# Side-chain replacements in a minibinder against a Bacillaceae flagellar protein

The surface that the binder covers on this Bacillaceae flagellar protein is built mostly from helices. Leucine, isoleucine, methionine and aromatic side chains form an extended nonpolar strip, with charged and amide groups set along it. The binder, a chain of 64 residues, lays its second helix against this strip.

Target sequence: MCVWEQFLTVTKELKHTVEQPVTDQNRAGIIADIQKLLAKRDDLLPHLPQPSRSEQELVRAVGNHDLVINQKMEFLFEGLKRDMRNMKKQKKSKQSYTNPYQSISGYDGMYLDHKK

Starting binder sequence: SDDENLTPEERAAKRERIKNAKAMVDDDVPSEDIPAGRAFRSQAGDLLYHLKRHRRHSALLSLQ

The two are predicted to dock like this:
Amino acid sequence: MCVWEQFLTVTKELKHTVEQPVTDQNRAGIIADIQKLLAKRDDLLPHLPQPSRSEQELVRAVGNHDLVINQKMEFLFEGLKRDMRNMKKQKKSKQSYTNPYQSISGYDGMYLDHKK
Amino acid sequence: SDDENLTPEERAAKRERIKNAKAMVDDDVPSEDIPAGRAFRSQAGDLLYHLKRHRRHSALLSLQ
Repeated sequence: MCVWEQFLTVTKELKHTVEQPVTDQNRAGIIADIQKLLAKRDDLLPHLPQPSRSEQELVRAVGNHDLVINQKMEFLFEGLKRDMRNMKKQKKSKQSYTNPYQSISGYDGMYLDHKK
Repeated sequence: SDDENLTPEERAAKRERIKNAKAMVDDDVPSEDIPAGRAFRSQAGDLLYHLKRHRRHSALLSLQ
């Protein structure tokens, strides 16, 4: 399999990965898979030749997939930001409605307050 | 494979093009030493980094 075909194959896998319906259970796995597939694309990039005439179709297909991948990754990112904002709102609303000790620490920090 | 078909001049030109494009990508990558960079190692930070990396791949490919 030539390097352009390998690159297209990885790109198709990336497109499939970002097209999956996202849930709280699979989001971390999807993000990890994106990292692996982009790392594979990084490994292939230095080996990509100038495309031959027959390979121009492969390059075009990669470009078309990349448009979709970009849109889906943006949706994933915006959705994750919205979910994080909503989780903070739920904690703040529960503070006013239920138990105040639970919301104060969450309000003061991001998800990343529990860094190593 | 396509590497066997490249002349030395074509190989050098490809290598230089990729070297220049990689320098551009490295400039856009968030620093891991910045405290905000570590705070973004969560899912949101990872995804933003991947989005920027993907956009740089697309820009590099458009130079073909």

All structures and binding outcomes described here come from a structure prediction model, and none is measured. Each round makes one or more replacements in the incumbent, the best design so far, and compares the variant with it. The starting binder is the first incumbent.

## Round 1: Q43K

Binder Q43, in the second helix, rests against target R27 and I31. With lysine here, the variant ranks worse and is set aside. It has no reliable placement on the target, but a plausible cause is repulsion between the new positive charge and target R27.

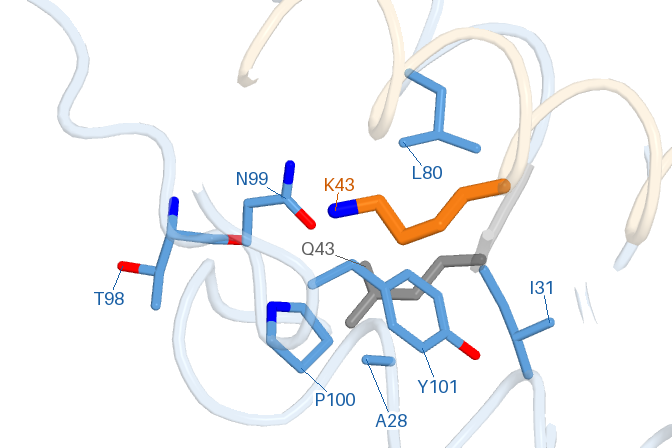
Q43K, with the old side chain in gray, the new one in orange and target residues, including A28, I31 and L80, in blue. Throughout, dashed lines are the polar contacts of just the one model drawn; some don't hold up in repeat predictions, and the text doesn't count them.

## Round 2: I18F

Phenylalanine replaces binder I18, a first-helix residue with no lasting contact to the target. Predicted binding is essentially unchanged, and the incumbent stays. The ring finds no steady partner either. Elsewhere, the backbone of binder D27 gains a hydrogen bond to target K88, without evident benefit.

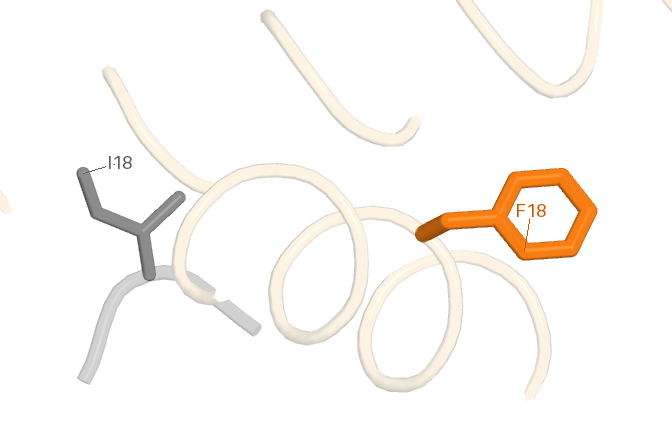
I18F, with the old binder laid onto the new pose and no target residue near enough to draw.

## Round 3: K14A

Binder K14, also in the first helix and without a steady target partner, is shortened to alanine. The variant ranks about the same and is not kept. Alanine is equally unengaged, which suggests that the charge at this position matters little to recognition.

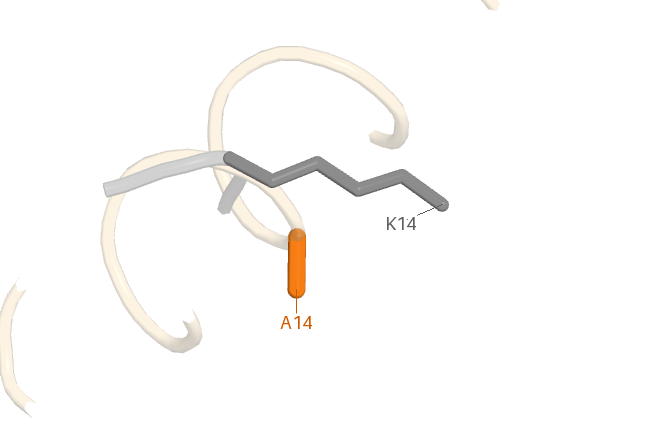
K14A, with the old binder overlaid on the new pose and no target residue within drawing range.

## Round 4: R17K, L47Y and R55G

Three binder residues change together. R17, in the first helix, has no steady target contact, whereas L47 lies against target L76 and F77, and R55 forms a hydrogen bond to target N70 and a salt bridge with E74.

The result is a poorer predicted binder, with an uncertain pose, and is dropped. Tyrosine may force a hydroxyl into a nonpolar patch, while glycine removes the arginine's polar interactions and tends to loosen a helix. This round cannot separate the effects.

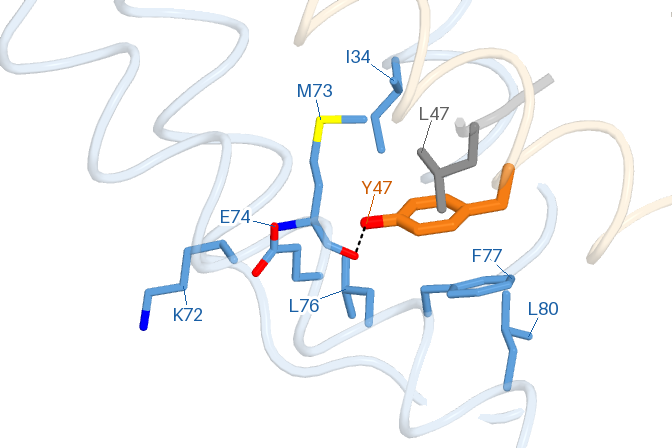
L47Y among target residues including M73, L76, F77 and L80.

## Round 5: L48F

Binder L48, which leans on target F77 from the second helix, becomes phenylalanine. The ranking hardly moves, so leucine remains. Two aromatic rings could in principle pack well together, but the modelled pose is too doubtful to show whether they do.

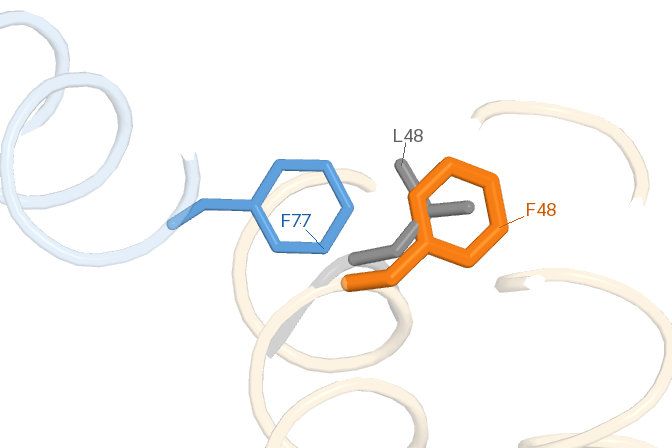
L48F beside target F77.

## Round 6: H50K

Lysine takes the place of binder H50, whose ring sits against target I34, Q35 and L38. This replacement is expected to reduce affinity and is not adopted. No dependable pose emerges, though a flexible, charged chain is probably a poor substitute for a flat ring on this largely aliphatic surface.

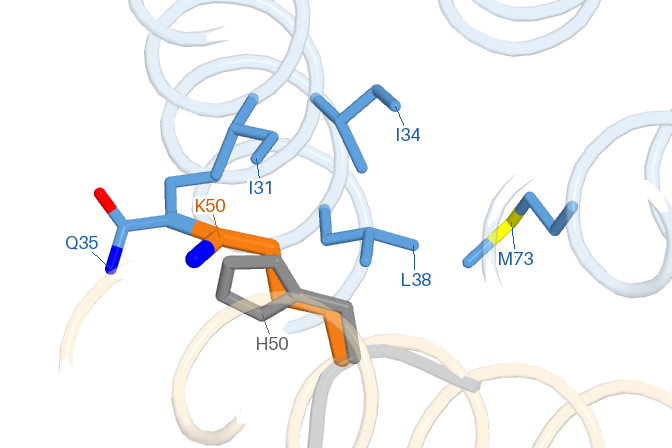
H50K with target I31, I34, Q35, L38 and M73.

## Round 7: R17K, A39W and H54K

Neither binder R17 nor A39, in the second helix, holds a steady target contact. Binder H54 nestles among target D66, I69, N70 and M73 and forms a hydrogen bond to the backbone of D66.

The combination ranks worse, leaving the incumbent in place, and its position on the target is unresolved. The cost of enclosing a lysine charge at position 54 is a reasonable suspicion, although the other two replacements may contribute.

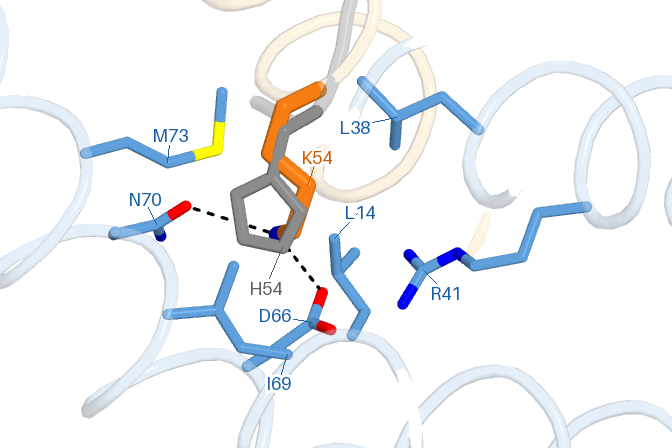
H54K among target residues including D66, I69, N70 and M73.

## Round 8: H57Y

Binder H57 contacts target L38, R41, D42 and L45, with hydrogen bonds to R41 and D42. The tyrosine variant is predicted to bind more weakly, and histidine is retained. The new contacts cannot be read with confidence. Histidine can both donate and accept hydrogen bonds within a compact ring, an arrangement that the longer tyrosine probably cannot reproduce.

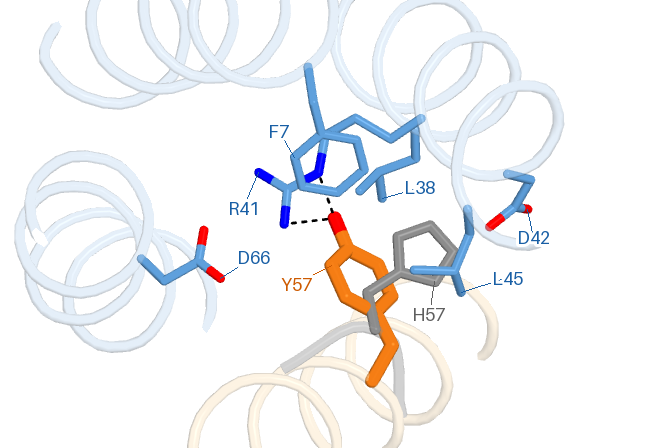
H57Y near target residues including L38, R41, D42 and L45.

## Round 9: D46V

Valine replaces binder D46, a second-helix residue that only grazes target I31. Predicted binding stays about level, and the incumbent stands. Valine does settle against I31, and binder H54 picks up a contact with target L38, but the added packing brings no clear advantage.

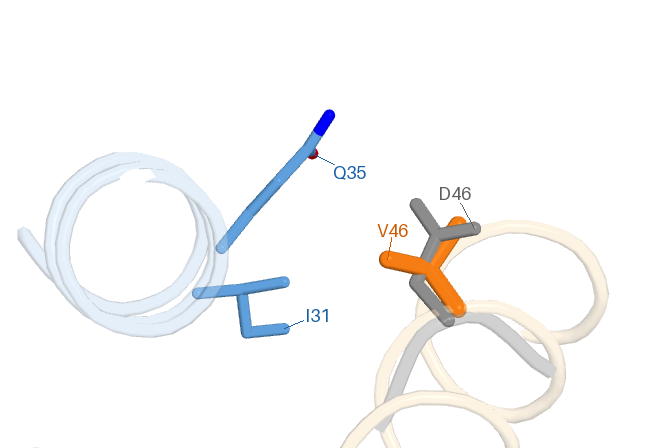
D46V beside target I31 and Q35.

## Round 10: K14R

Binder K14, which has no regular contact with the target, now becomes arginine. The two designs rank much alike, so lysine stays. Arginine also remains unengaged, although binder L47 gains a contact with target I31. Together with the alanine variant, this points to a tolerant position.

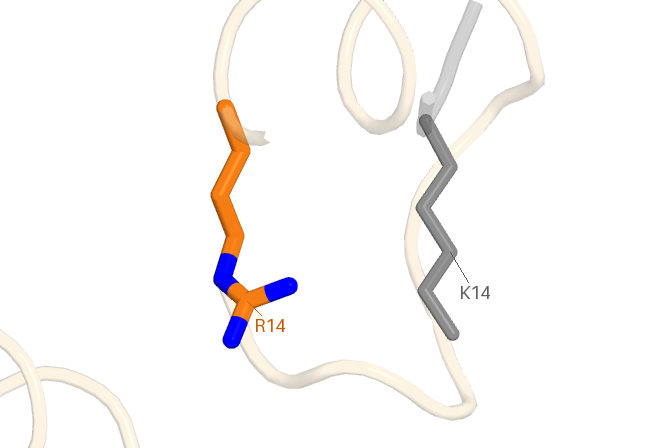
K14R, with the old binder superposed on the new pose and no target residue close enough to show.

## Round 11: I18F, K22L and L61Q

Binder I18 and K22 lie in the first helix without steady target partners. L61, late in the second helix, fits against target W4, F7 and L45.

Predicted binding is reduced, and the variant, which has no trustworthy pose, is discarded. Since I18F alone makes little difference, a likely cause is the polar glutamine facing a hydrophobic cluster, though an effect of K22L cannot be excluded.

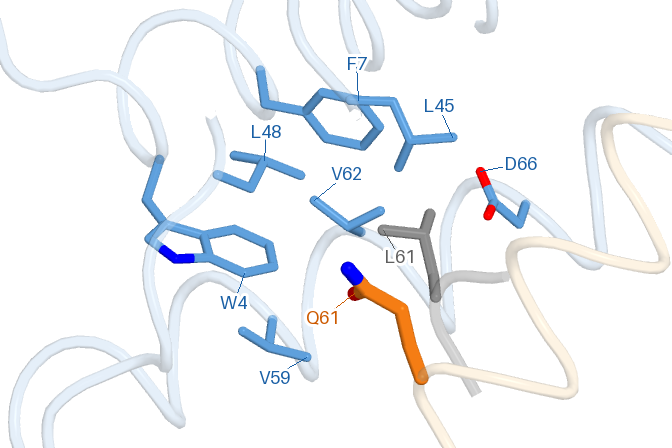
L61Q among target residues including W4, F7, L45 and V62.

## Round 12: F40L

Binder F40, early in the second helix, makes no consistent contact with the target. With leucine in its place, the design ranks far better and becomes the incumbent.

L40 packs against target D83, M84 and M87. Both side chains are hydrophobic, so the difference probably lies in shape: the smaller, branched leucine seems to fit beside the two methionines where the rigid ring does not.

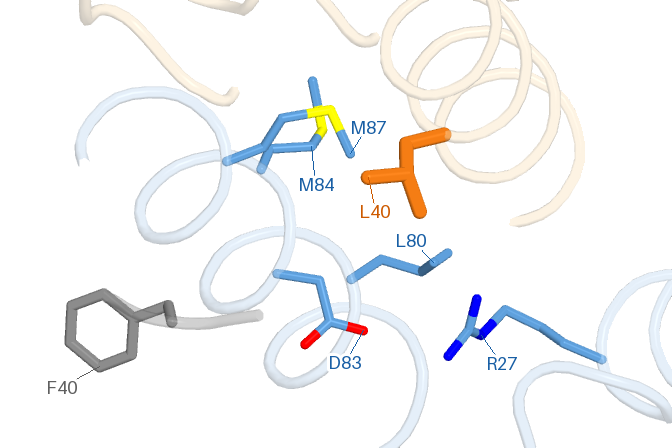
F40L, with the old binder laid onto the new pose, near target R27, L80, D83, M84 and M87.

## Round 13: R55A

Alanine replaces binder R55, the partner of target N70 and E74. The variant is a poorer predicted binder than the new incumbent and is not carried forward.

A55 has no stable target contact. Nearby, binder L51 gains target F77, while binder H54 gains target L38 and exchanges its hydrogen bond to the D66 backbone for one to the side chain. These adjustments apparently fail to make up for the lost arginine.

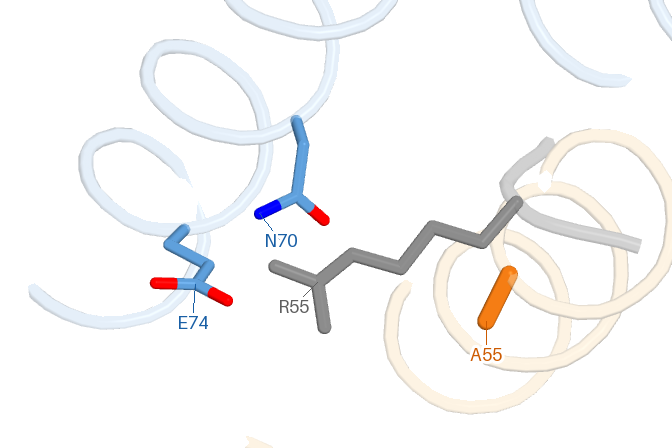
R55A opposite target N70 and E74.

## Round 14: L40Q, H50F and R55Y

These replacements span the binder's second helix. L40 touches target D83, M84 and M87; H50 touches target I34, Q35 and L38; and R55 bonds to target N70 and E74.

The variant is predicted to bind far more weakly, and the incumbent holds. Its placement is too uncertain to give contacts. Glutamine plausibly undoes the nonpolar fit at position 40, and tyrosine cannot form a salt bridge at 55, but the combined loss says little about any one replacement.

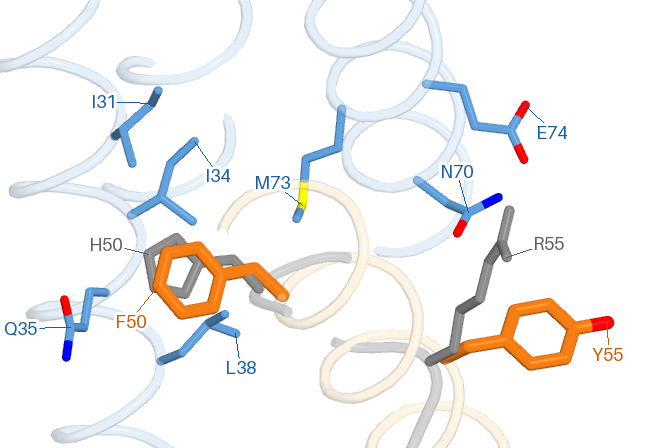
H50F and R55Y with target residues including I34, Q35, L38, N70 and E74.

## Round 15: V25L, H50F and R53I

Binder V25, in the first helix, just brushes target M84. Binder H50 lies on target I34, Q35 and L38, and binder R53 touches L38 while forming a salt bridge with target D42. Predicted binding is improved, and all three replacements join L40 in the incumbent.

L25 reaches target K81 and M84. F50 keeps the histidine's partners and adds target I31, while I53 keeps L38 and gives up the salt bridge. Broader nonpolar coverage probably explains the gain, though no single replacement can claim it. The presence of H50F here suggests that its companions cause much of the loss in round 14.

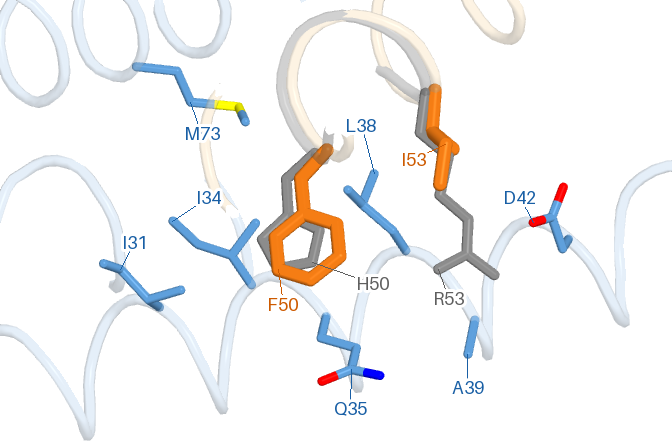
H50F and R53I with target residues including I31, I34, Q35, L38 and D42.

## Round 16: R56K

Binder R56, in marginal contact with target D42, is exchanged for lysine. No appreciable change in affinity is predicted, and arginine stays. Lysine keeps the charge but has no steady contact, so the touch on D42 appears to count for little.

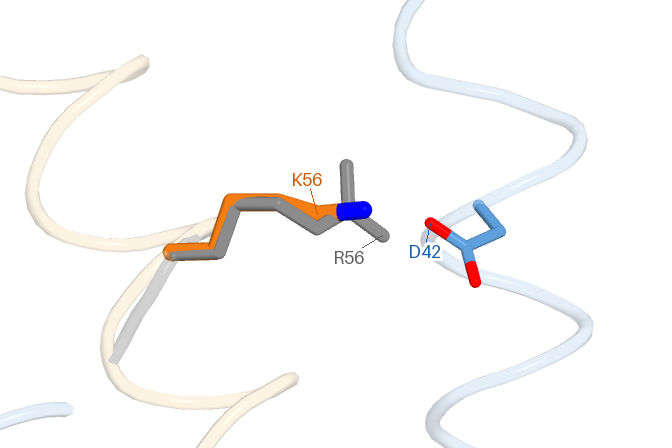
R56K near target D42.

## Round 17: R41L

Binder R41, in the second helix, lies against target M84. Its replacement by leucine is expected to enhance affinity, and this variant takes over as incumbent.

Leucine only skims M84, so the contacts do not explain the improvement. It may stabilize the binder's own fold, or the removal of a positive charge may ease the approach to a target helix bearing K81, R85 and K88.

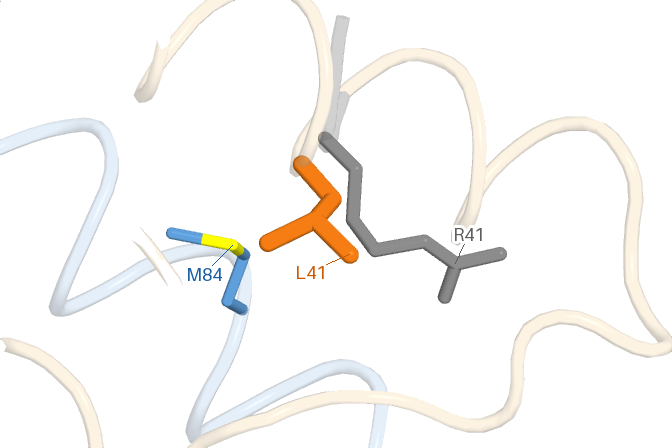
Binder R41L beside target M84.

## Round 18: A36E

Glutamate replaces binder A36, a second-helix residue at the fringe of target M87. The design ranks about level with the incumbent, which is retained. Glutamate touches M87 just as lightly, consistent with a peripheral site where a charge can remain in water.

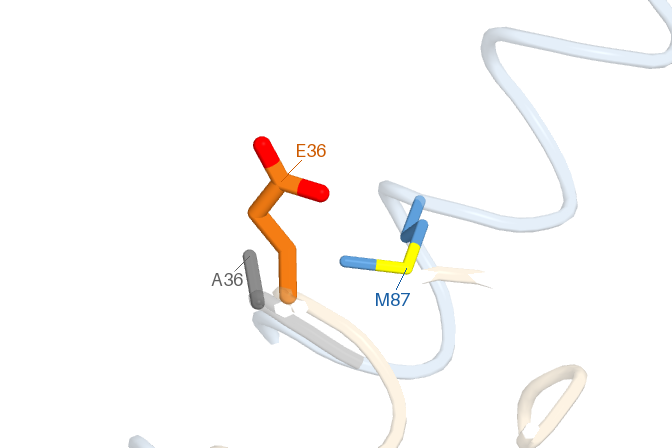
A36E near target M87.

## Round 19: H54M

Binder H54, packed among target D66, I69, N70 and M73 and hydrogen-bonded to the D66 backbone, becomes methionine. Predicted binding is about the same, so histidine remains.

Methionine loses the hydrogen bond but keeps those neighbors and adds target L38. Binder D46, L47 and F50 gain contacts with target I31, L80 and M73, respectively, while binder Q43 loses L80 and R55 loses its bonds to N70 and E74. Extra packing may offset the lost polar interactions. Considered alongside the lysine variant of round 7, the site seems to prefer an uncharged occupant.

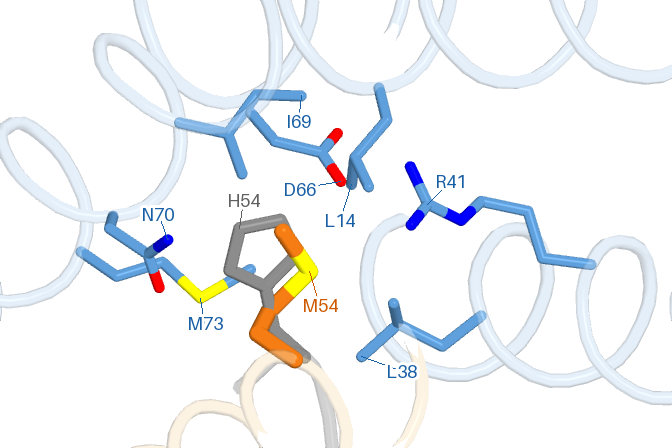
H54M among target residues including L38, D66, I69, N70 and M73.

## The resulting design: V25L, F40L, R41L, H50F and R53I

The incumbent from round 17 is the best of the series and ranks far better than the starting binder.

Final binder sequence: SDDENLTPEERAAKRERIKNAKAMLDDDVPSEDIPAGRALLSQAGDLLYFLKIHRRHSALLSLQ

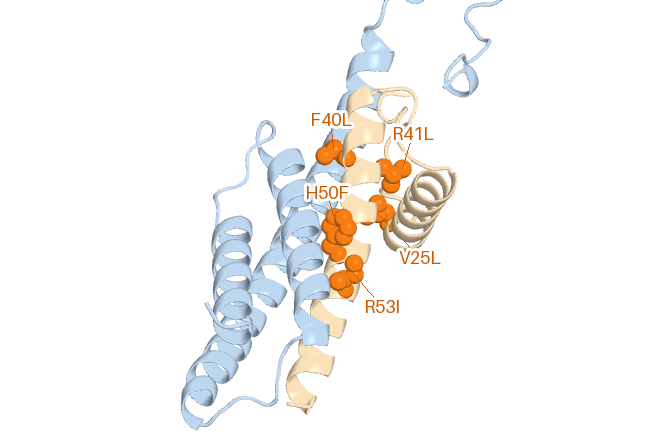
The final complex, with the target in pale blue, the binder in pale orange and side chains that differ from the start as orange spheres.

## What the target wants from a binder

The predictions favor a helix with a long nonpolar face. At one end, binder L40 meets target M84 and M87, and leucine there gives the largest gain of the series. In the middle, binder L47, L48 and L51 cover target M73, L76 and F77, and at the far end binder L61 meets target W4, F7 and L45. Binder F50 and I53 near target L38, with binder L25 on target K81 and M84, are favored as a group. Leucine is also preferred to arginine at binder position 41.

Polar side chains appear valuable where they have matching partners. The predictions favor histidine at binder position 57, against target R41 and D42, and arginine at 55, facing target N70 and E74, although other packing may compensate for the arginine's bonds. Position 54 accepts histidine or methionine, and positions 14, 18, 36, 46, 48 and 56 tolerate the replacements tried.

The predictions disfavor lysine at binder positions 43 and 50, phenylalanine at 40, alanine at 55 and tyrosine at 57. On the weaker evidence of combined replacements, they also discourage glutamine at 40 or 61, tyrosine at 47 and lysine at 54, each of which would bring a polar or charged group against a largely nonpolar part of the target.